Scientist: How does a small protein grip a surface of greasy helical side chains, bordered by loops and scattered charges? That is the problem posed by this ARM repeat-containing protein from Fibularhizoctonia psychrophila.

Target: MSSDLSSLLLASLHPASRKQAEQSLTALSVQPGFIGALLQLVLGEGTQDRSVRLSAGVYLKNVTKLRWEEDLNPIPDSDKVELRKALVPLMLLLSAPSDKTIRAQVAESISLIAELDFPERWPNFIDQLTTSFSPTDTTTNASVLDTARCIFATSRALVHSDALFSEIMTLLL

Starting binder, 76 residues: STRPGESPQERQSRIMARAALEVIRPGMKILRQNGATDEELREVGEKTVEAFGSPEMASKIADVFSYQTEIARAAQ

Predicted structure:
């Protein structure tokens, strides 16, 4: 799976092979275990190429954005369960500043999934984030805060309320 | 949970915005406890305000936050 997946992701970067590579990726993405293989590439285990890691992160984000509720090419339920368990730990493993661009794709994926699944299908989402703060690791803490701001930015446009404004003011003062 | 006149999309956005603030608040407390500078805390606050989506409120909040930073520096 992962070496075949790496080749398809690289092929999807080139216009001449993109359409065929994306069709093959879609076919793989409906099979259980695809998400696990994709996340391994994002983390960088078994790959040395940053282009593969970033392409995997972008594919992950696009799948969550476009296919989370898709009937034609559904993401397997077992892979959705894996994503809800693994994405916050993965984001933390990508806390190094050199991984910021790849981590941003993971953070956006977290935000997109949580907007659909929290609280009913992802009830421990907030606990996953709040328990990730470290008393001593400022790099990890910055990653958690970046993700929280991504969640807020994704959600802010539809609601303005005095209660929400009051909480923002309390945070700042 | 459900508020009068609120669409399902508005409800979810409110829930998610509140969830993010529930993470940001303890995060800022930890940053302050670990010696984050006033500038670092201001940046977190300004980015949170920018995400709120009201330029008038963002300007007012940024002015208040900047004033508190100036007072803290003058007291040194």
């Amino acid at each position: 799976m992962s070496s075949d997946l790496s080749s398809l992701l690289l092929a999807s970067l080139h216009p001449a092979s993109r359409k065929q590579a994306e069709q093959s990726l879609t076919a793989l993405s409906v099979q259980p275990g695809f998400i696990g293989a994709l996340l391994q590439l994002v983390l960088g285990e078994g790959t040395q190429d940053r282009s593969v890691r970033l392409s995997a992160g972008v594919y992950l984000k696009n799948v969550t954005k476009l296919r989370w509720e898709e009937d034609l090419n559904p993401i397997p339920d077992s892979d959705k369960v894996e994503l809800r368990k693994a994405l916050v730990p993965l984001m933390l493993l990508l806390s190094a500043p050199s991984d910021k661009t790849i981590r941003a794709q993971v953070a956006e994926s977290i935000s997109l999934i949580a907007e659909l699944d929290f609280p009913e299908r992802w009830p421990n989402f907030i606990d996953q984030l709040t328990t990730s703060f470290s008393p001593t690791d400022t790099t990890t803490n910055a990653s958690v805060l970046d993700t929280a701001r991504c969640i807020f930015a994704t959600s802010r446009a539809l609601v303005h309320s005095d209660a929400l404004f009051s909480e923002i003011m309390t945070l700042l003062l | 949970s459900t508020r009068p006149g609120e669409s399902p999309q508005e409800r979810q956005s409110r829930i998610m915005a509140r969830a993010a603030l529930e993470v940001i608040r303890p995060g800022m407390k930890i940053l302050r406890q670990n010696g984050a500078t006033d500038e670092e805390l201001r940046e977190v606050g300004e980015k949170t305000v920018e995400a709120f989506g009201s330029p008038e409120m963002a300007s007012k909040i940024a002015d208040v936050f900047s004033y508190q930073t100036e007072i803290a520096r003058a007291a040194q």

Colleague: All the structures and binding effects here come from computation, not measurement. The binder has three helices, and we compare each candidate with the reference, the best design so far.

Scientist: Take V23F/A51L. In binder helix 1, V23 rests against target I126, L129, F133 and A148. In helix 2, A51 touches target A153 and hydrogen-bonds to R156 through its backbone. Which way does predicted binding move?

Colleague: Downward. F23 reaches more target residues, including L145 and F152, but L51 has no stable contact and the binder shifts. The added bulk may disturb the fit, though either swap could be responsible.

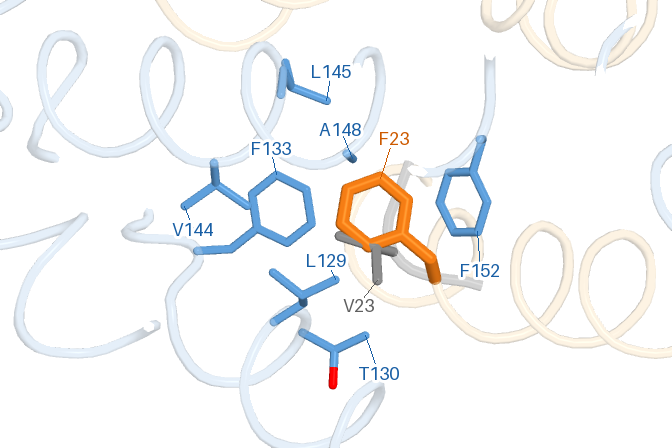
V23F among target L129, F133, L145 and F152, with the old side chain gray, the new one orange and target residues blue. The close-ups each come from a single predicted structure, whose polar contacts are dashed; the description keeps to bonds found in a majority of the models.

Scientist: In helix 1, R11 forms a salt bridge with target E120, while E22 grazes target I126 and T130. What's the predicted outcome of R11Y/E22W?

Colleague: A large reduction, with no reliable placement of the binder. Tyrosine cannot keep that salt bridge, and tryptophan may be too bulky, but those explanations are inferences.

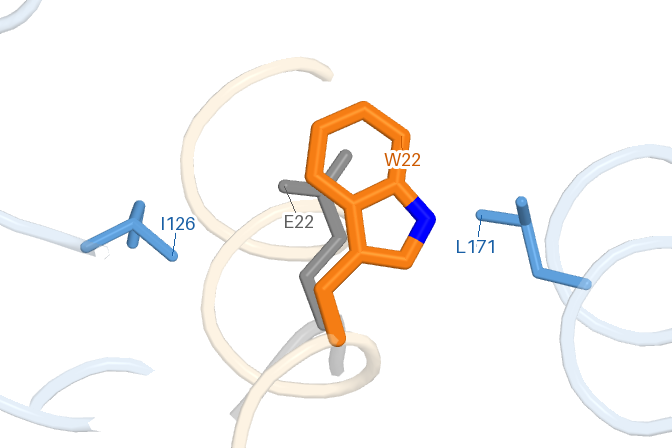
E22W with target I126 and L171.

Scientist: S13 in helix 1 hydrogen-bonds to the backbone of target S155, and I61 in helix 3 touches target L172. True or false: S13L/I61M would favor binding.

Colleague: False; predicted binding is about the same. L13 meets target L158, and M61 meets target F165 and M169. New nonpolar contacts may simply offset the lost hydrogen bond.

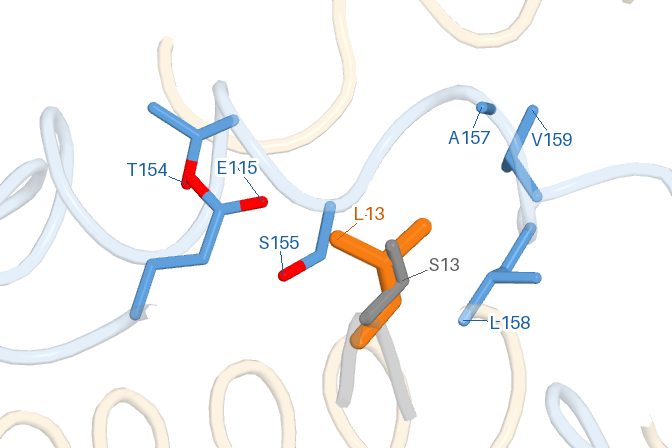
S13L beside target S155, A157, L158 and V159.

Scientist: G45 in helix 2 only brushes target L172. If G45A were the only difference, would binding stay the same?

Colleague: Yes, roughly, in the prediction. The new methyl group settles against target L172, apparently too small a gain to matter.

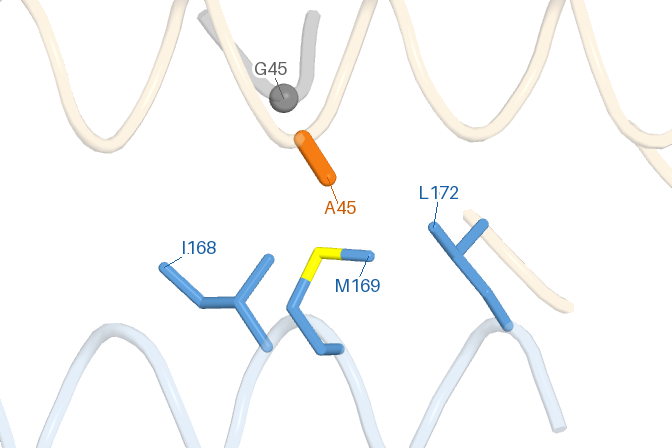
G45A near target I168, M169 and L172.

Scientist: R18 in helix 1 pairs with target E167, and F65 in helix 3 leans on target L172. Should R18K/F65L be avoided?

Colleague: Not necessarily; it's predicted to be neutral. K18 keeps the salt bridge and adds target L171, while L65 still touches target L172. Preserving charge at one position and greasiness at the other seems sufficient.

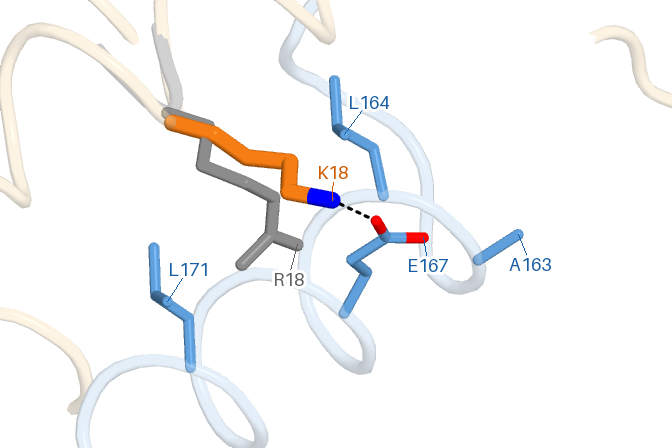
R18K with target E167 and L171.

Scientist: Consider L21I/E22R/F65Y. In helix 1, L21 contacts target F152, L164 and I168, and E22 skims target I126 and T130. F65 touches target L172. Where does predicted binding go?

Colleague: Nowhere; it stays about flat. I21 trades target L164 for L171 and L172, R22 lies against target I126, and Y65 retains its partner. The nonpolar contact looks rearranged more than improved.

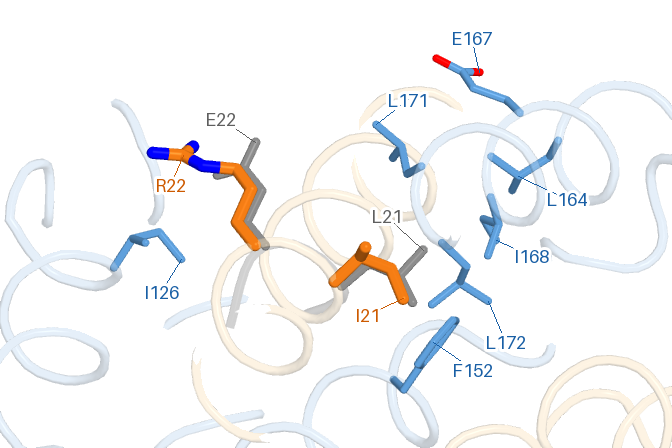
L21I/E22R with target I126, F152, I168, L171 and L172.

Scientist: A20 in helix 1 sits against target I151 and F152. What's the computed result of A20R?

Colleague: No meaningful shift. R20 touches target F152 and hydrogen-bonds to its backbone, but binder F52 leaves that residue and binder N34 loses its bond to target P135. The gains and losses plausibly cancel.

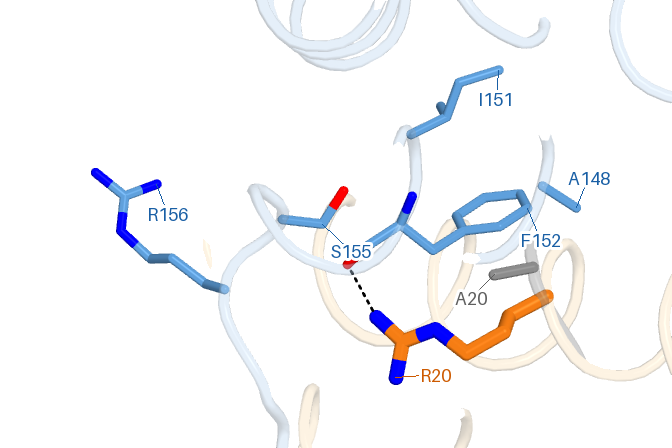
A20R beside target I151 and F152.

Scientist: In helix 1, E10 touches target V159 and R14 has no lasting partner. In helix 2, E50 grazes target R156. True or false: E10Q/R14N/E50A would help binding.

Colleague: False; the prediction hardly changes. Q10 brushes target H160, N14 meets target L164, and A50 has no steady partner. None of the three charges formed a salt bridge with the target, which may make them dispensable.

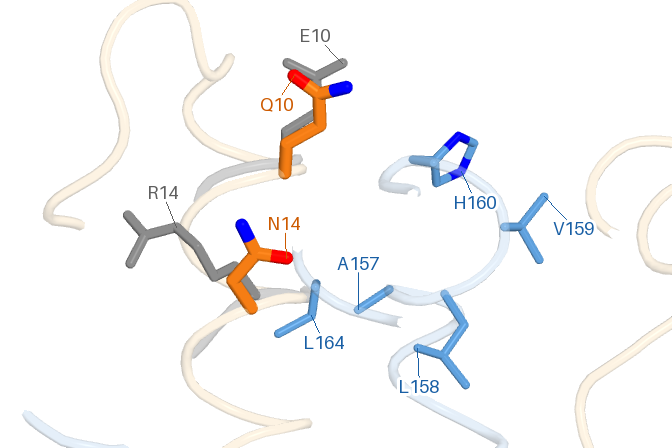
R14N/E10Q near target V159, H160 and L164.

Scientist: Now V23L/I24L/A51M. V23 sits by target I126, L129, F133 and A148, its neighbor I24 also touches target A148, and A51 meets target A153 and R156. With just those differences, would binding hold steady?

Colleague: No, it's predicted to decrease, and the binder's position becomes uncertain. Both candidates that enlarge binder positions 23 and 51 together lose ground. That suggests limited room, without showing where.

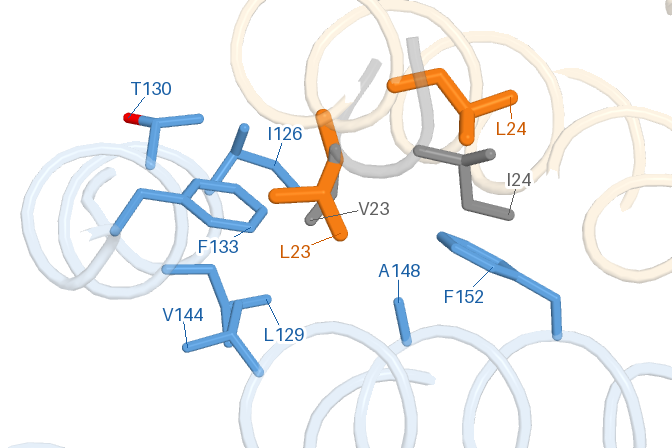
V23L/I24L with target I126, L129, F133 and A148.

Scientist: M16 in helix 1 contacts target A114, E115 and F118. M57 in helix 3 contacts target H160 and F165. Should M16F/M57L be avoided?

Colleague: Yes, predicted binding drops. F16 adds target F152, S155 and L158 but loses E115, and L57 keeps only target F165. Binder F52 also leaves target F152. Flexible methionine may fit better at one or both positions.

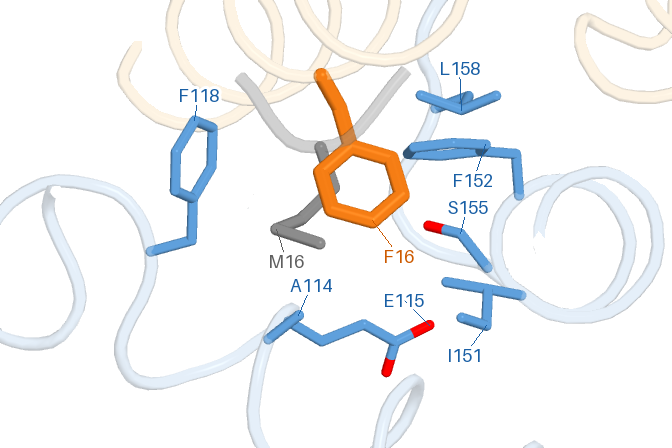
M16F among target A114, F118, F152 and L158.

Scientist: I15 in helix 1 rests on target F118. In which direction does I15L move predicted binding?

Colleague: Upward, so this candidate becomes the reference. L15 rests on target P119 instead, and in helix 3, K60, V64 and Q68 gain contacts with target F165, M169 and L173, respectively. Leucine branches farther from the backbone and favors helices more than isoleucine does, which may help the binder settle.

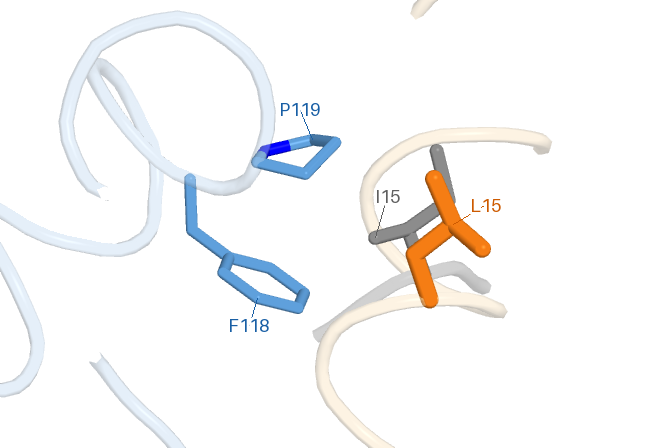
I15L beside target F118 and P119.

Scientist: Q9, early in helix 1, has no regular target partner. What outcome is expected for Q9K?

Colleague: No real change, so Q9 stays. K9 only skims target L158 and forms no salt bridge, so its charge probably contributes little.

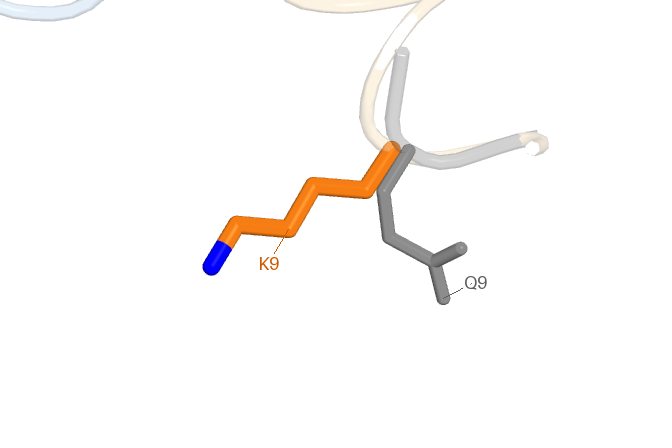
Q9K, with no target residue close enough to be drawn.

Scientist: Farther along helix 1, P26 grazes target T130 and F133, and I30 touches target F133. True or false: P26K/I30V would favor binding.

Colleague: True, by prediction, and both swaps join I15L in the reference. K26 lies against target T130 and V30 keeps target F133, although binder L31 loses target L145. Removing proline could steady the helix by restoring a backbone hydrogen-bond donor, but neither swap is tested alone.

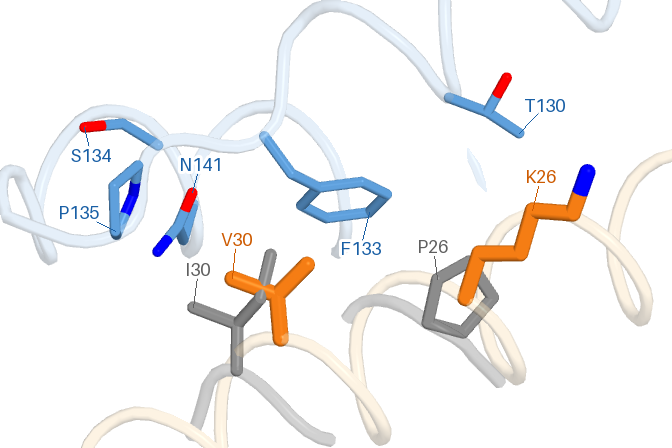
I30V/P26K with target T130, F133 and P135.

Scientist: Next is E22K/Q33A/Q68M. In helix 1, E22 now touches target I126, and Q33 has no stable partner. In helix 3, Q68 touches target L173. Would those differences leave binding unchanged?

Colleague: No, predicted binding increases greatly, and all three enter the reference. K22 forms a salt bridge with target D127 and touches T130, A33 brushes target P135, and M68 meets target L145. The binder shifts, with its S13 now hydrogen-bonding to the backbones of target A157 and V159. Replacing an acid near target D127 with a base makes chemical sense, but the earlier candidate containing E22R is neutral, so charge alone may not explain the gain.

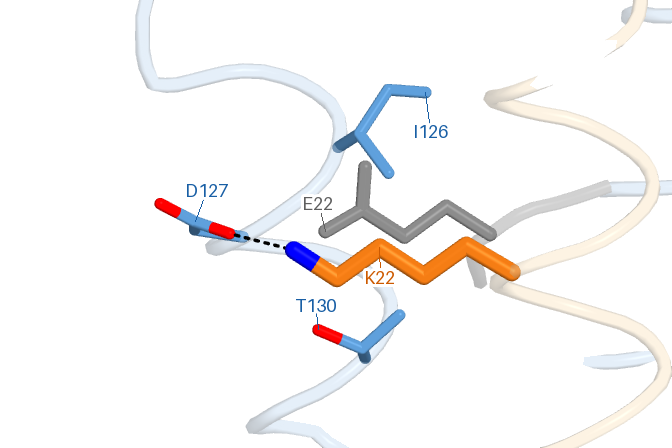
E22K with target I126, D127 and T130.

Scientist: V49 in helix 2 sits against target M169. Is V49F a swap to avoid?

Colleague: Yes, predicted binding falls sharply. F49 contacts target F152 instead, the binder shifts, and its S13 loses both of those backbone bonds. The ring is probably too large for the fit that valine allows.

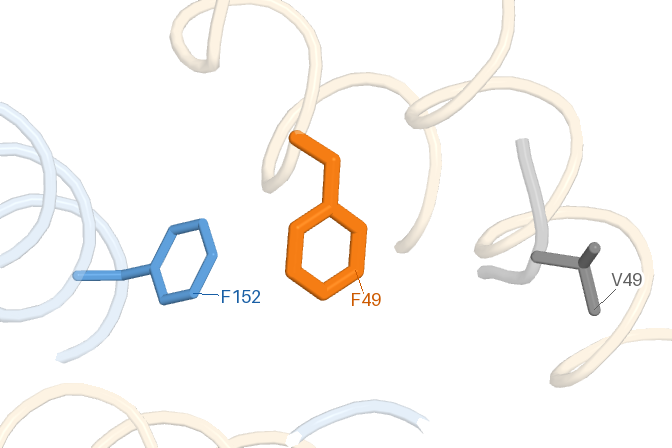
V49F with target F152, the old binder laid onto the new pose.

Scientist: Which design comes out best overall?

Colleague: The one carrying I15L/E22K/P26K/I30V/Q33A/Q68M. It is predicted to bind far better than the start, with a confidently modelled interface.

Final binder: STRPGESPQERQSRLMARAALKVIRKGMKVLRANGATDEELREVGEKTVEAFGSPEMASKIADVFSYMTEIARAAQ

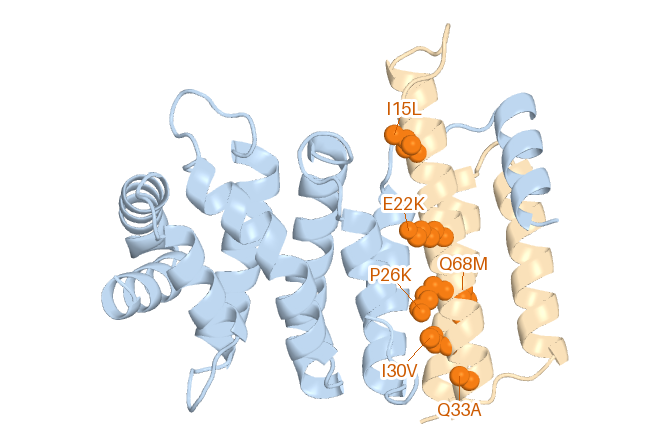
The final complex, with the target pale blue, the binder pale orange and side chains that differ from the start as orange spheres.

Scientist: So what does this target want from a binder?

Colleague: The predictions favor a broad nonpolar face that fits without crowding. In binder helix 1, L15 meets target P119, while M16, A19 and A20 gather around target F152. L21 covers target L171 and L172, and V23, K26 and V30 line target F133. In helix 2, V49 meets target M169, and F52 meets target F165 and I168. Helix 3 supplies more greasy side chains, with M57 and I61 on target L158, and F65 and M68 on target L145.

Around that face, the models favor positive side chains opposite target acids: binder R11 with E120, R3 and R18 with E167, and K22 with D127. The binder's polar Q12, S13 and N34 bond to the backbone of target loops.

Extra bulk is the main thing the predictions discourage, most clearly phenylalanine at binder position 49. They also disfavor enlarging positions 23 and 51 together, and the pairs R11Y/E22W and M16F/M57L. A side chain that touches more of the target seems to help only if the rest of the binder still fits.